An arginine sits at the heart of this site on phospholipase A2 from the coral Pocillopora, where a highly charged stretch of helix gives way to glycines, alanines and other nonpolar residues.

The target sequence: MKMCVWLLIALAITPKGGESSPPMGKKLHNYIEEKDSTRDEQDNLVTRKERNVGQFGAMIACEVKDLRSSVLNGYGCFCGLGGKGKPLDDIDLCCYVHDNCYGDIQRTKICGPDPNAVYYVTYRTQGCSGCRGYHFLWFLGYGNSKCQKKLCECDGVAARCFKSHFSKLQDRYINYDKSKC

The starting design, a 72-residue minibinder: MDQEDLDDALADEAVRLIRQGDSERAIEFVDQMSPEGQKQFFHMGLFFGQPKYLPVMRRIAAANDDPDLNIL

Folding the sequences together gives this model.
């Protein structure tokens, strides 16, 4: 039996010196900055990408107010990964328009030269699907940059589009086989 | 750092912990978010539709008197 493995497991299970609770106020700020500086760049990027998809999903769930809103991921030909062919219905058309909105951001480079920025940029919202305005001090936490505002608007329009058409959801398009597009 | 910046950083940590399977520690970070940050996090979890988000979502619903969060 490997004694070192058991000691490492015990240390991993033990609360971080009784500080299992996240710190408050100023301590929380320092804790987060310390953790950020010690984590590898790939893990941070995965987290930001998950948060990017999550902020769009939060708009959808907030507007639709239905447990089934999660089925939109993978719906039809354009909701979720990839997209070709023609939109199958009005819900799929919401996704088609949303995909083109991201394409416009990428072509105009409003988020800079990296076309993948649309998949990791996060923004400040207002209400379910509204967007804080542009603020020239966005880098200090005021409002949005022009990039953030445009990306937020793409997502907000899509979320409201889904709200308008959700009653027309067709089960046959849930988890749709994209090879048929 | 204002509350929206703090909420964003707290959400990043909570997402990281949930991905690692440690929903109980994620709750500790979520508890420190503003009510608006918690509501946004709840809707993100609802959209993902994954069981690993349920403990945090139930905690948020219990902590807020908001009928929009009472759908689980």
């Amino acid at each position: 039996m490997k004694m070192c493995v058991w000691l490492l497991i015990a240390l991993a299970i033990t609360p971080k010196g009784g500080e299992s609770s996240p710190p408050m106020g100023k301590k929380l700020h320092n804790y987060i900055e310390e953790k950020d500086s010690t984590r590898d760049e790939q893990d941070n990027l995965v987290t930001r990408k998950e948060r990017n998809v999550g902020q769009f999903g939060a708009m959808i769930a907030c507007e639709v107010k239905d447990l089934r809103s999660s089925v939109l991921n993978g719906y039809g030909c354009f909701c979720g990964l990839g997209g070709k062919g023609k939109p199958l219905d009005d819900i799929d058309l919401c996704c088609y328009v949303h995909d083109n909105c991201y394409g416009d951001i990428q072509r105009t480079k409003i988020c800079g030269p990296d076309p993948n920025a649309v998949y990791y940029v996060t923004y400040r919202t207002q209400g379910c699907s509204g967007c804080r305005g542009y603020h020239f001090l966005w880098f200090l936490g005021y409002g949005n940059s022009k990039c953030q505002k445009k990306l937020c608007e793409c997502d907000g329009v899509a979320a409201r589009c889904f709200k308008s058409h959700f009653s027309k959801l067709q089960d046959r398009y849930i988890n749709y086989d994209k090879s048929k597009c | 750092m204002d509350q929206e910046d703090l909420d964003d950083a707290l959400a990043d940590e909570a997402v990281r912990l949930i991905r690692q399977g440690d929903s109980e520690r994620a709750i500790e970070f979520v508890d420190q978010m503003s009510p608006e940050g918690q509501k946004q996090f709840f809707h993100m979890g609802l959209f993902f539709g994954q069981p690993k988000y349920l403990p945090v979502m139930r905690r948020i619903a219990a902590a807020n008197d908001d009928p929009d969060l009472n759908i689980l």

All structures and binding effects here are predicted by computation, and none is measured. That arginine, target Arg51, and nearby Arg48 meet aspartates on the binder's first helix, while the binder's third helix covers the nonpolar patch. Each round makes substitutions in the best binder so far, called the reference.

Round 1 changes leucine 6 to glutamine and aspartate 68 to asparagine, and modelling places the pair below the reference. Gln6 still rests on target Leu28, but neutral Asn68 gives up a salt bridge to target Lys65, a plausible source of the loss.

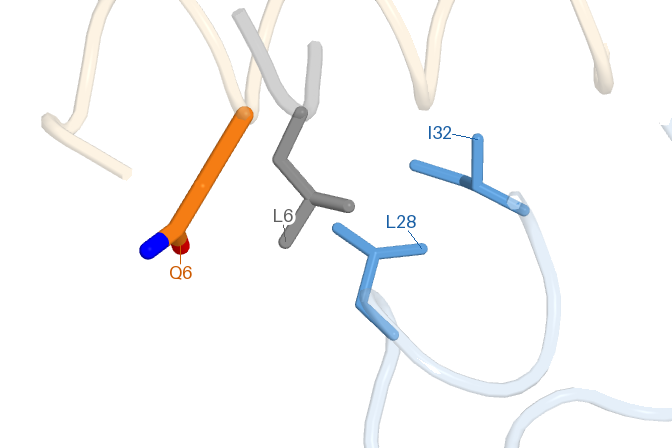
Leucine 6 to glutamine, with the old side chain gray, the new one orange, and target Leu28 and Ile32 blue. Dashes in these pictures mark polar contacts in a single prediction; the discussion ignores those that don't recur across predictions.

Round 2 changes glutamine 40 to glutamate, leucine 46 to valine and glutamine 50 to glutamate. This variant is predicted to engage the target more strongly. On the third helix, Glu40 gains a hydrogen bond to target Gln55, and Val46 stays against target Ala61 and Leu67. The binder's Glu50, in a loop, only grazes the target. The new bond may help, though its effect is not isolated. All three carry forward.

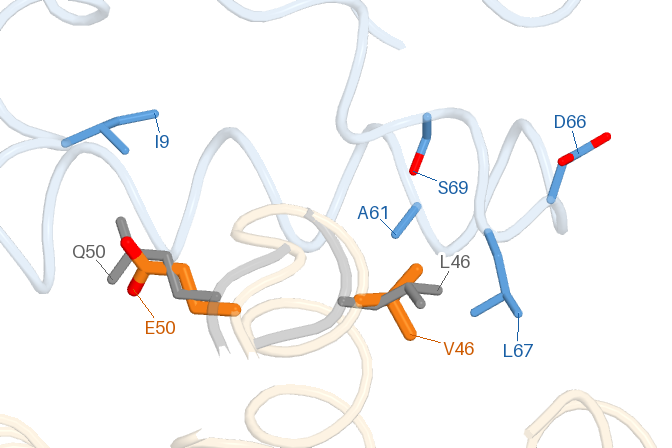
Leucine 46 to valine and glutamine 50 to glutamate, with target Ile9, Ala61 and Leu67.

In round 3, valine 15 to isoleucine with glutamine 32 to arginine appears to compromise predicted binding. Ile15 adds contact with target Arg51, but Arg32 leaves target Leu28. The binder shifts, and its Asp8 and Asp12 lose their salt bridges to target Arg48.

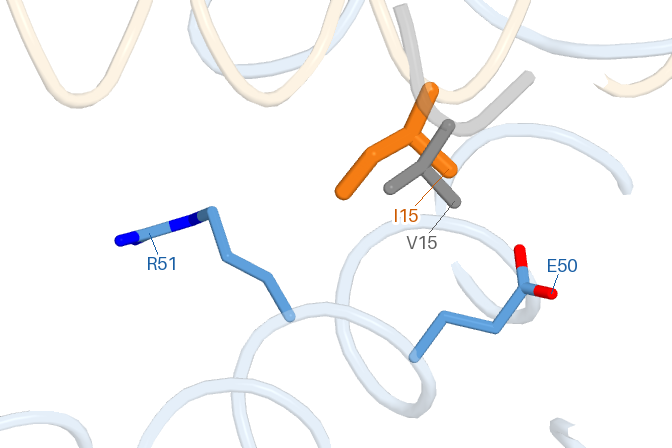
Valine 15 to isoleucine, with target Glu50 and Arg51.

Round 4, aspartate 8 to serine with phenylalanine 47 to glutamate, is likely a large setback. The variant cannot be placed reliably. Asp8 had paired with target Arg48 and Arg51, and Phe47 had covered target Gly57 and Ile60, so the pair presumably removes a useful charge and adds one against nonpolar surface.

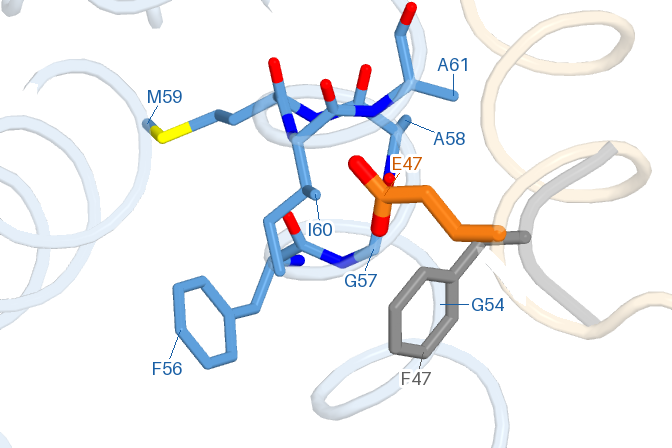
Phenylalanine 47 to glutamate, laid onto the earlier pose, with target Gly57 and Ile60.

Round 5 changes glutamate 4 to aspartate, leucine 6 to phenylalanine and arginine 16 to tyrosine, which would seem to leave predicted affinity much lower. Tyr16 still touches the target but lacks arginine's salt bridge to target Asp43 and hydrogen bonds to target Asn44 and Thr47. Phe6 leaves target Leu28 and Asp4 keeps only its bridge to target Arg132, so the blame may be shared.

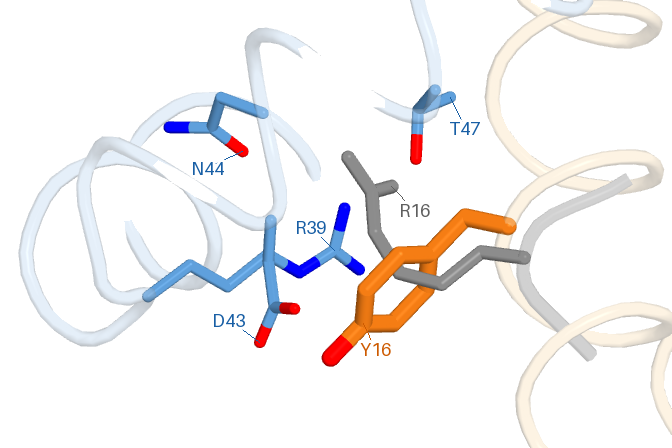
Arginine 16 to tyrosine, with target Arg39, Asp43, Asn44 and Thr47.

Round 6 pairs aspartate 12 to glutamate with glycine 21 to lysine, and computation puts it far below the reference. Glu12 keeps the salt bridge to target Arg48 but loses Arg51, while Lys21 finds no lasting partner. Side-chain length may matter as well as charge, though losing a loop glycine could also hurt.

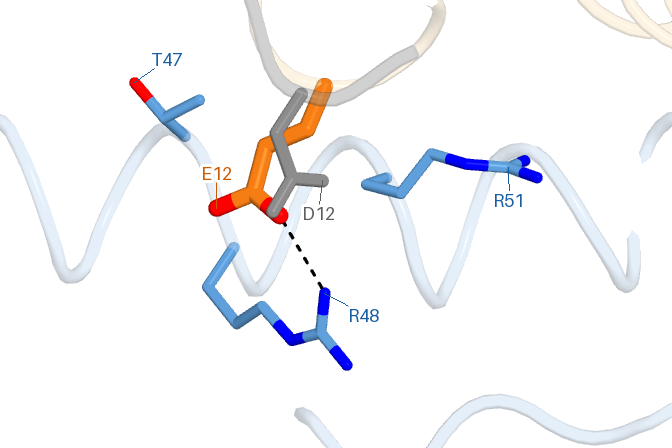
Aspartate 12 to glutamate, with target Thr47, Arg48 and Arg51.

Round 7 changes aspartate 8 to histidine, glutamate 40 to leucine and isoleucine 71 to methionine. The variant is expected to bind much less strongly. His8 loses the bridges to target Arg48 and Arg51, Leu40 cannot hydrogen-bond to target Gln55, and the binder moves. Wider contact from Met71 apparently does not compensate.

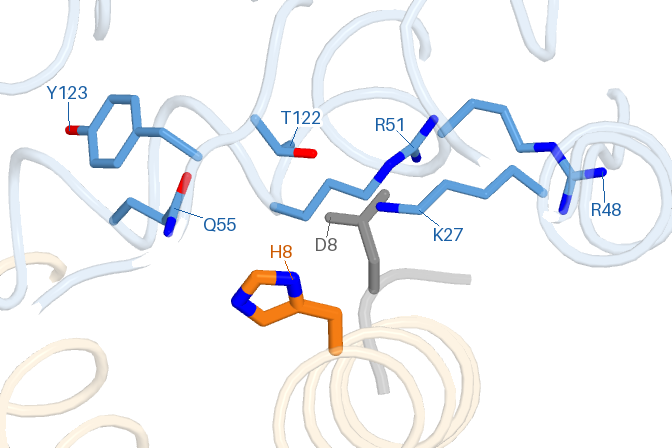
Aspartate 8 to histidine, with target Arg48, Arg51, Gln55 and Tyr123.

In round 8, arginine 19 to aspartate with histidine 43 to tyrosine appears to weaken modelled binding. Arg19 had bridged to target Asp43 and Glu50, whereas Asp19 brings a like charge near the latter. The pose shifts, but binder Tyr43 keeps histidine's partners, making the charge reversal the likelier cause.

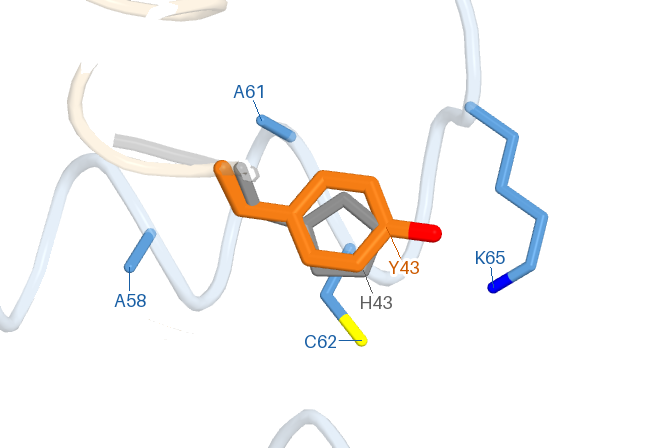
Histidine 43 to tyrosine, with target Ala58, Ala61 and Cys62.

Round 9, arginine 16 to asparagine with valine 46 to histidine, is probably a major step back. No dependable pose emerges. Asparagine may be too short for arginine's polar contacts, and histidine too polar for target Ala61 and Leu67.

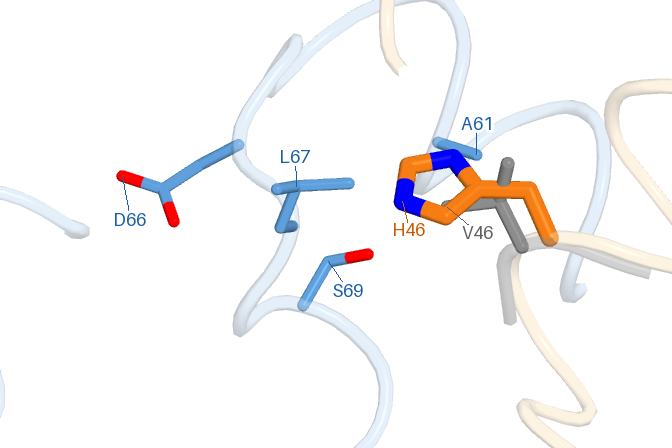
Valine 46 to histidine, with target Ala61 and Leu67.

Round 10 combines aspartate 12 to glutamate, arginine 19 to tyrosine and phenylalanine 47 to glutamine, seemingly leaving computed affinity far lower. The new contacts are too uncertain to read, but the substitutions strike the first helix's salt bridges and the third helix's nonpolar contact at once.

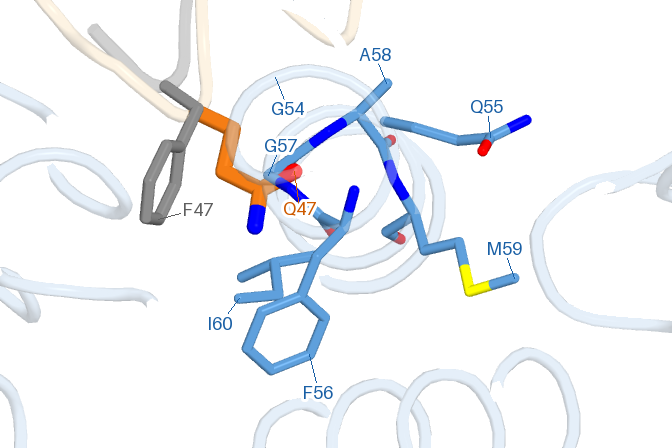
Phenylalanine 47 to glutamine, laid onto the earlier pose, with target Gly57 and Ile60.

Round 11 changes glutamate 13 to tyrosine, phenylalanine 29 to tyrosine and phenylalanine 48 to methionine. The prediction ranks it far below the reference. Tyr13 forfeits a salt bridge to target Arg39, Tyr29 moves onto target Pro23, and Met48 leaves target Glu50, Val53 and Gly54 as the binder shifts. A flat ring may suit the backbone exposed at that glycine better than a flexible chain.

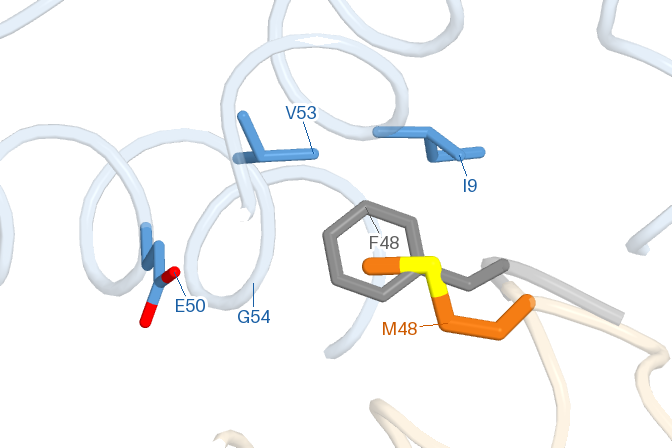
Phenylalanine 48 to methionine, with target Glu50, Val53 and Gly54.

Round 12's variant, glutamine 32 to arginine with aspartate 68 to alanine, is predicted to hold the target far less strongly. Arg32 again leaves target Leu28, the pose again shifts, and Ala68 cannot pair with target Lys65. The losses echo rounds 3 and 1, and may add up.

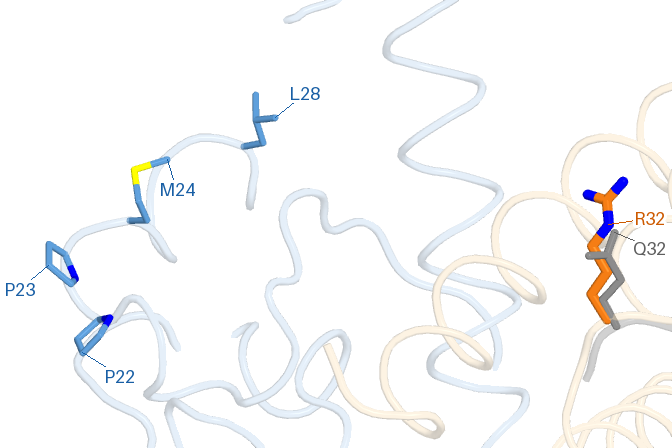
Glutamine 32 to arginine, with target Pro22 and Leu28.

In round 13, histidine 43 to arginine with tyrosine 53 to phenylalanine appears to damage predicted binding severely. Arg43 keeps histidine's partners and Phe53 loses only a faint contact, so the local changes explain little. The binder does move, separating its Asp8 from target Arg48.

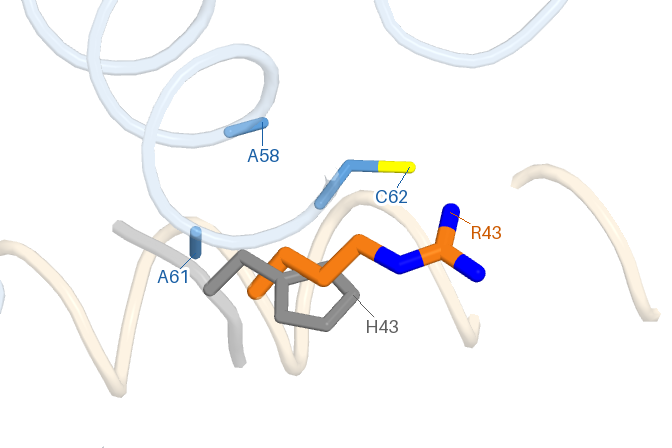
Histidine 43 to arginine, with target Ala58, Ala61 and Cys62.

Round 14, glutamate 4 to phenylalanine with leucine 6 to isoleucine, is likely a wash, and the reference stays. In a shifted pose, Phe4 trades salt bridges to target Arg124 and Arg132 for packing along target Thr122, Tyr123 and Arg124, while Ile6 leaves target Leu28. Gains and losses may cancel.

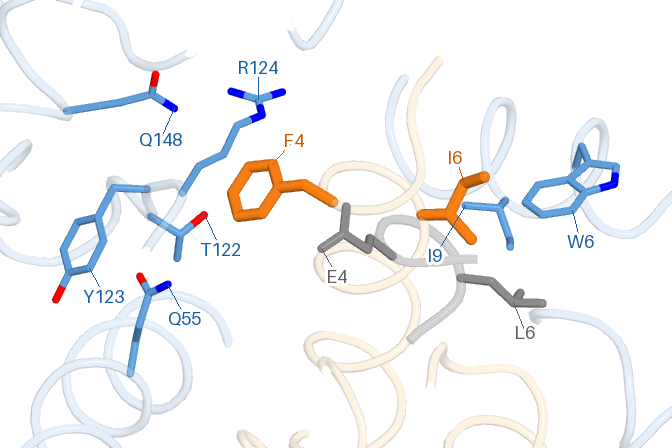
Glutamate 4 to phenylalanine and leucine 6 to isoleucine, with target Ile9, Thr122, Tyr123 and Arg124.

In round 15, glutamate 4 to aspartate with histidine 43 to phenylalanine would seem to leave predicted affinity higher. Asp4 keeps glutamate's salt bridges, and Phe43 lies where histidine did, on target Ala58, Ala61 and Cys62. A nonpolar ring plausibly suits that patch better, though neither substitution is tried alone. Both join the reference.

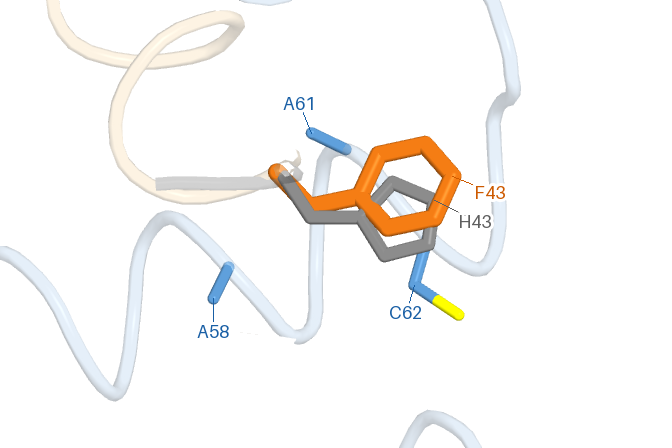
Histidine 43 to phenylalanine, with target Ala58, Ala61 and Cys62.

Round 16 changes aspartate 22 to isoleucine and glutamate 40 to aspartate. Modelling places it about level with the reference, and neither is kept. Binder position 22 has no stable target contact either way. The shorter Asp40 loses the hydrogen bond to target Gln55, suggesting that this bond matters less than round 2 implied.

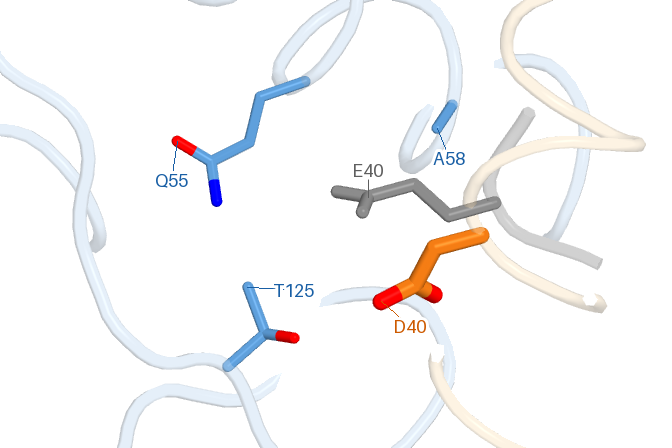
Glutamate 40 to aspartate, with target Gln55, Ala58 and Thr125.

Round 17's variant, methionine 1 to serine with lysine 52 to arginine, is computed to engage the target more strongly. The binder's first residue swaps contact with target His29 for a backbone-to-backbone hydrogen bond with target Gly141, while Arg52, like the lysine, has no regular target partner. A small side chain may let the chain end settle there. Both carry forward.

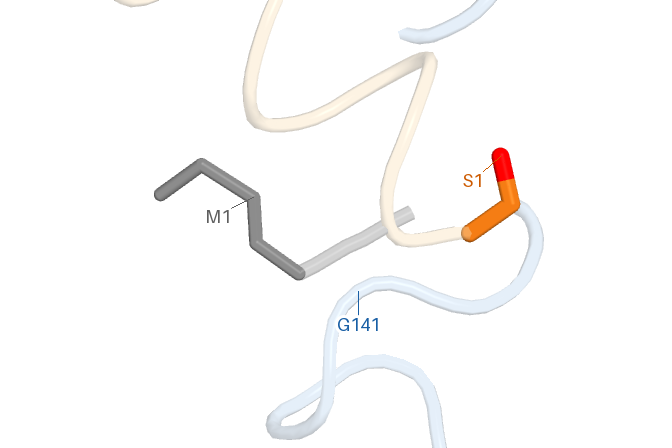
Methionine 1 to serine, with the old binder laid onto the new pose, and target Gly141.

In round 18, glutamate 13 to lysine with phenylalanine 48 to glutamine appears to cut predicted binding sharply. Lys13 loses the hydrogen bond to target Tyr31 and the salt bridge to target Arg39, which may now repel it. Polar Gln48 leaves the surface around target Val53 and Gly54, as methionine did.

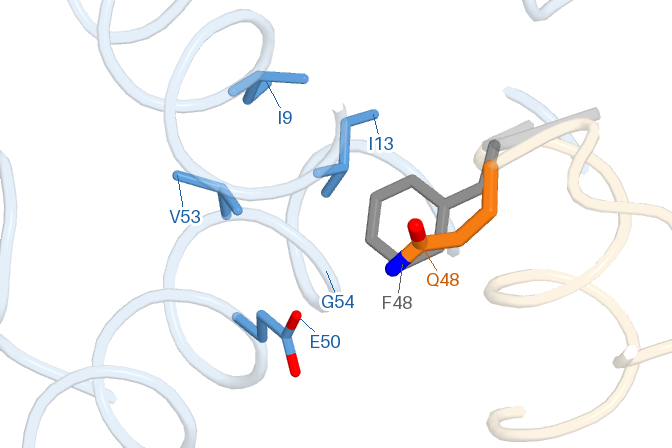
Phenylalanine 48 to glutamine, with target Glu50, Val53 and Gly54.

The best design overall comes from round 17, includes the substitutions of rounds 2 and 15, and is predicted to be far better than the start.

Its sequence: SDQDDLDDALADEAVRLIRQGDSERAIEFVDQMSPEGQKEFFFMGVFFGEPRYLPVMRRIAAANDDPDLNIL

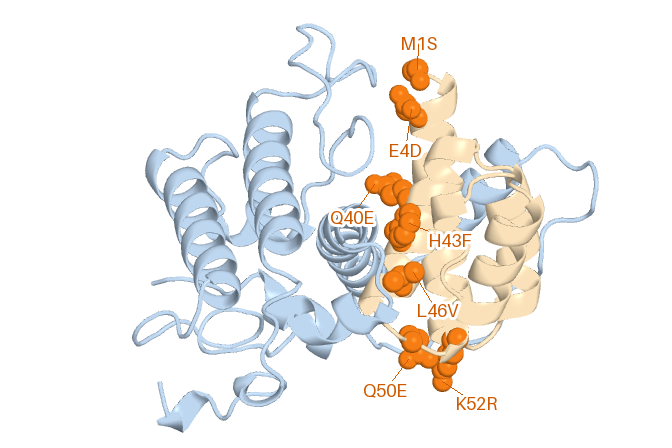
The final complex, with the target pale blue, the binder pale orange and side chains that differ from the start as orange spheres.

Because substitutions always come in groups, lessons about single positions are inferences. On the first helix, the predictions favor complementary charges: Asp8 and Asp12 facing the target arginines around Arg51, Glu13 facing target Arg39, and Arg16 and Arg19 reaching the stretch with target Asp43, Thr47 and Glu50. On the third helix, they favor nonpolar side chains, with Phe43, Val46, Phe47 and Phe48 covering the target from Val53 to Leu67. At the edges, they lean toward a small first residue and an acid at binder position 68 for target Lys65, while binder positions 4 and 40 allow some variety.

The predictions argue against removing or reversing the central charges, lengthening binder Asp12, placing arginine at binder position 32 or 43, and replacing binder Phe47 or Phe48 with polar or flexible side chains.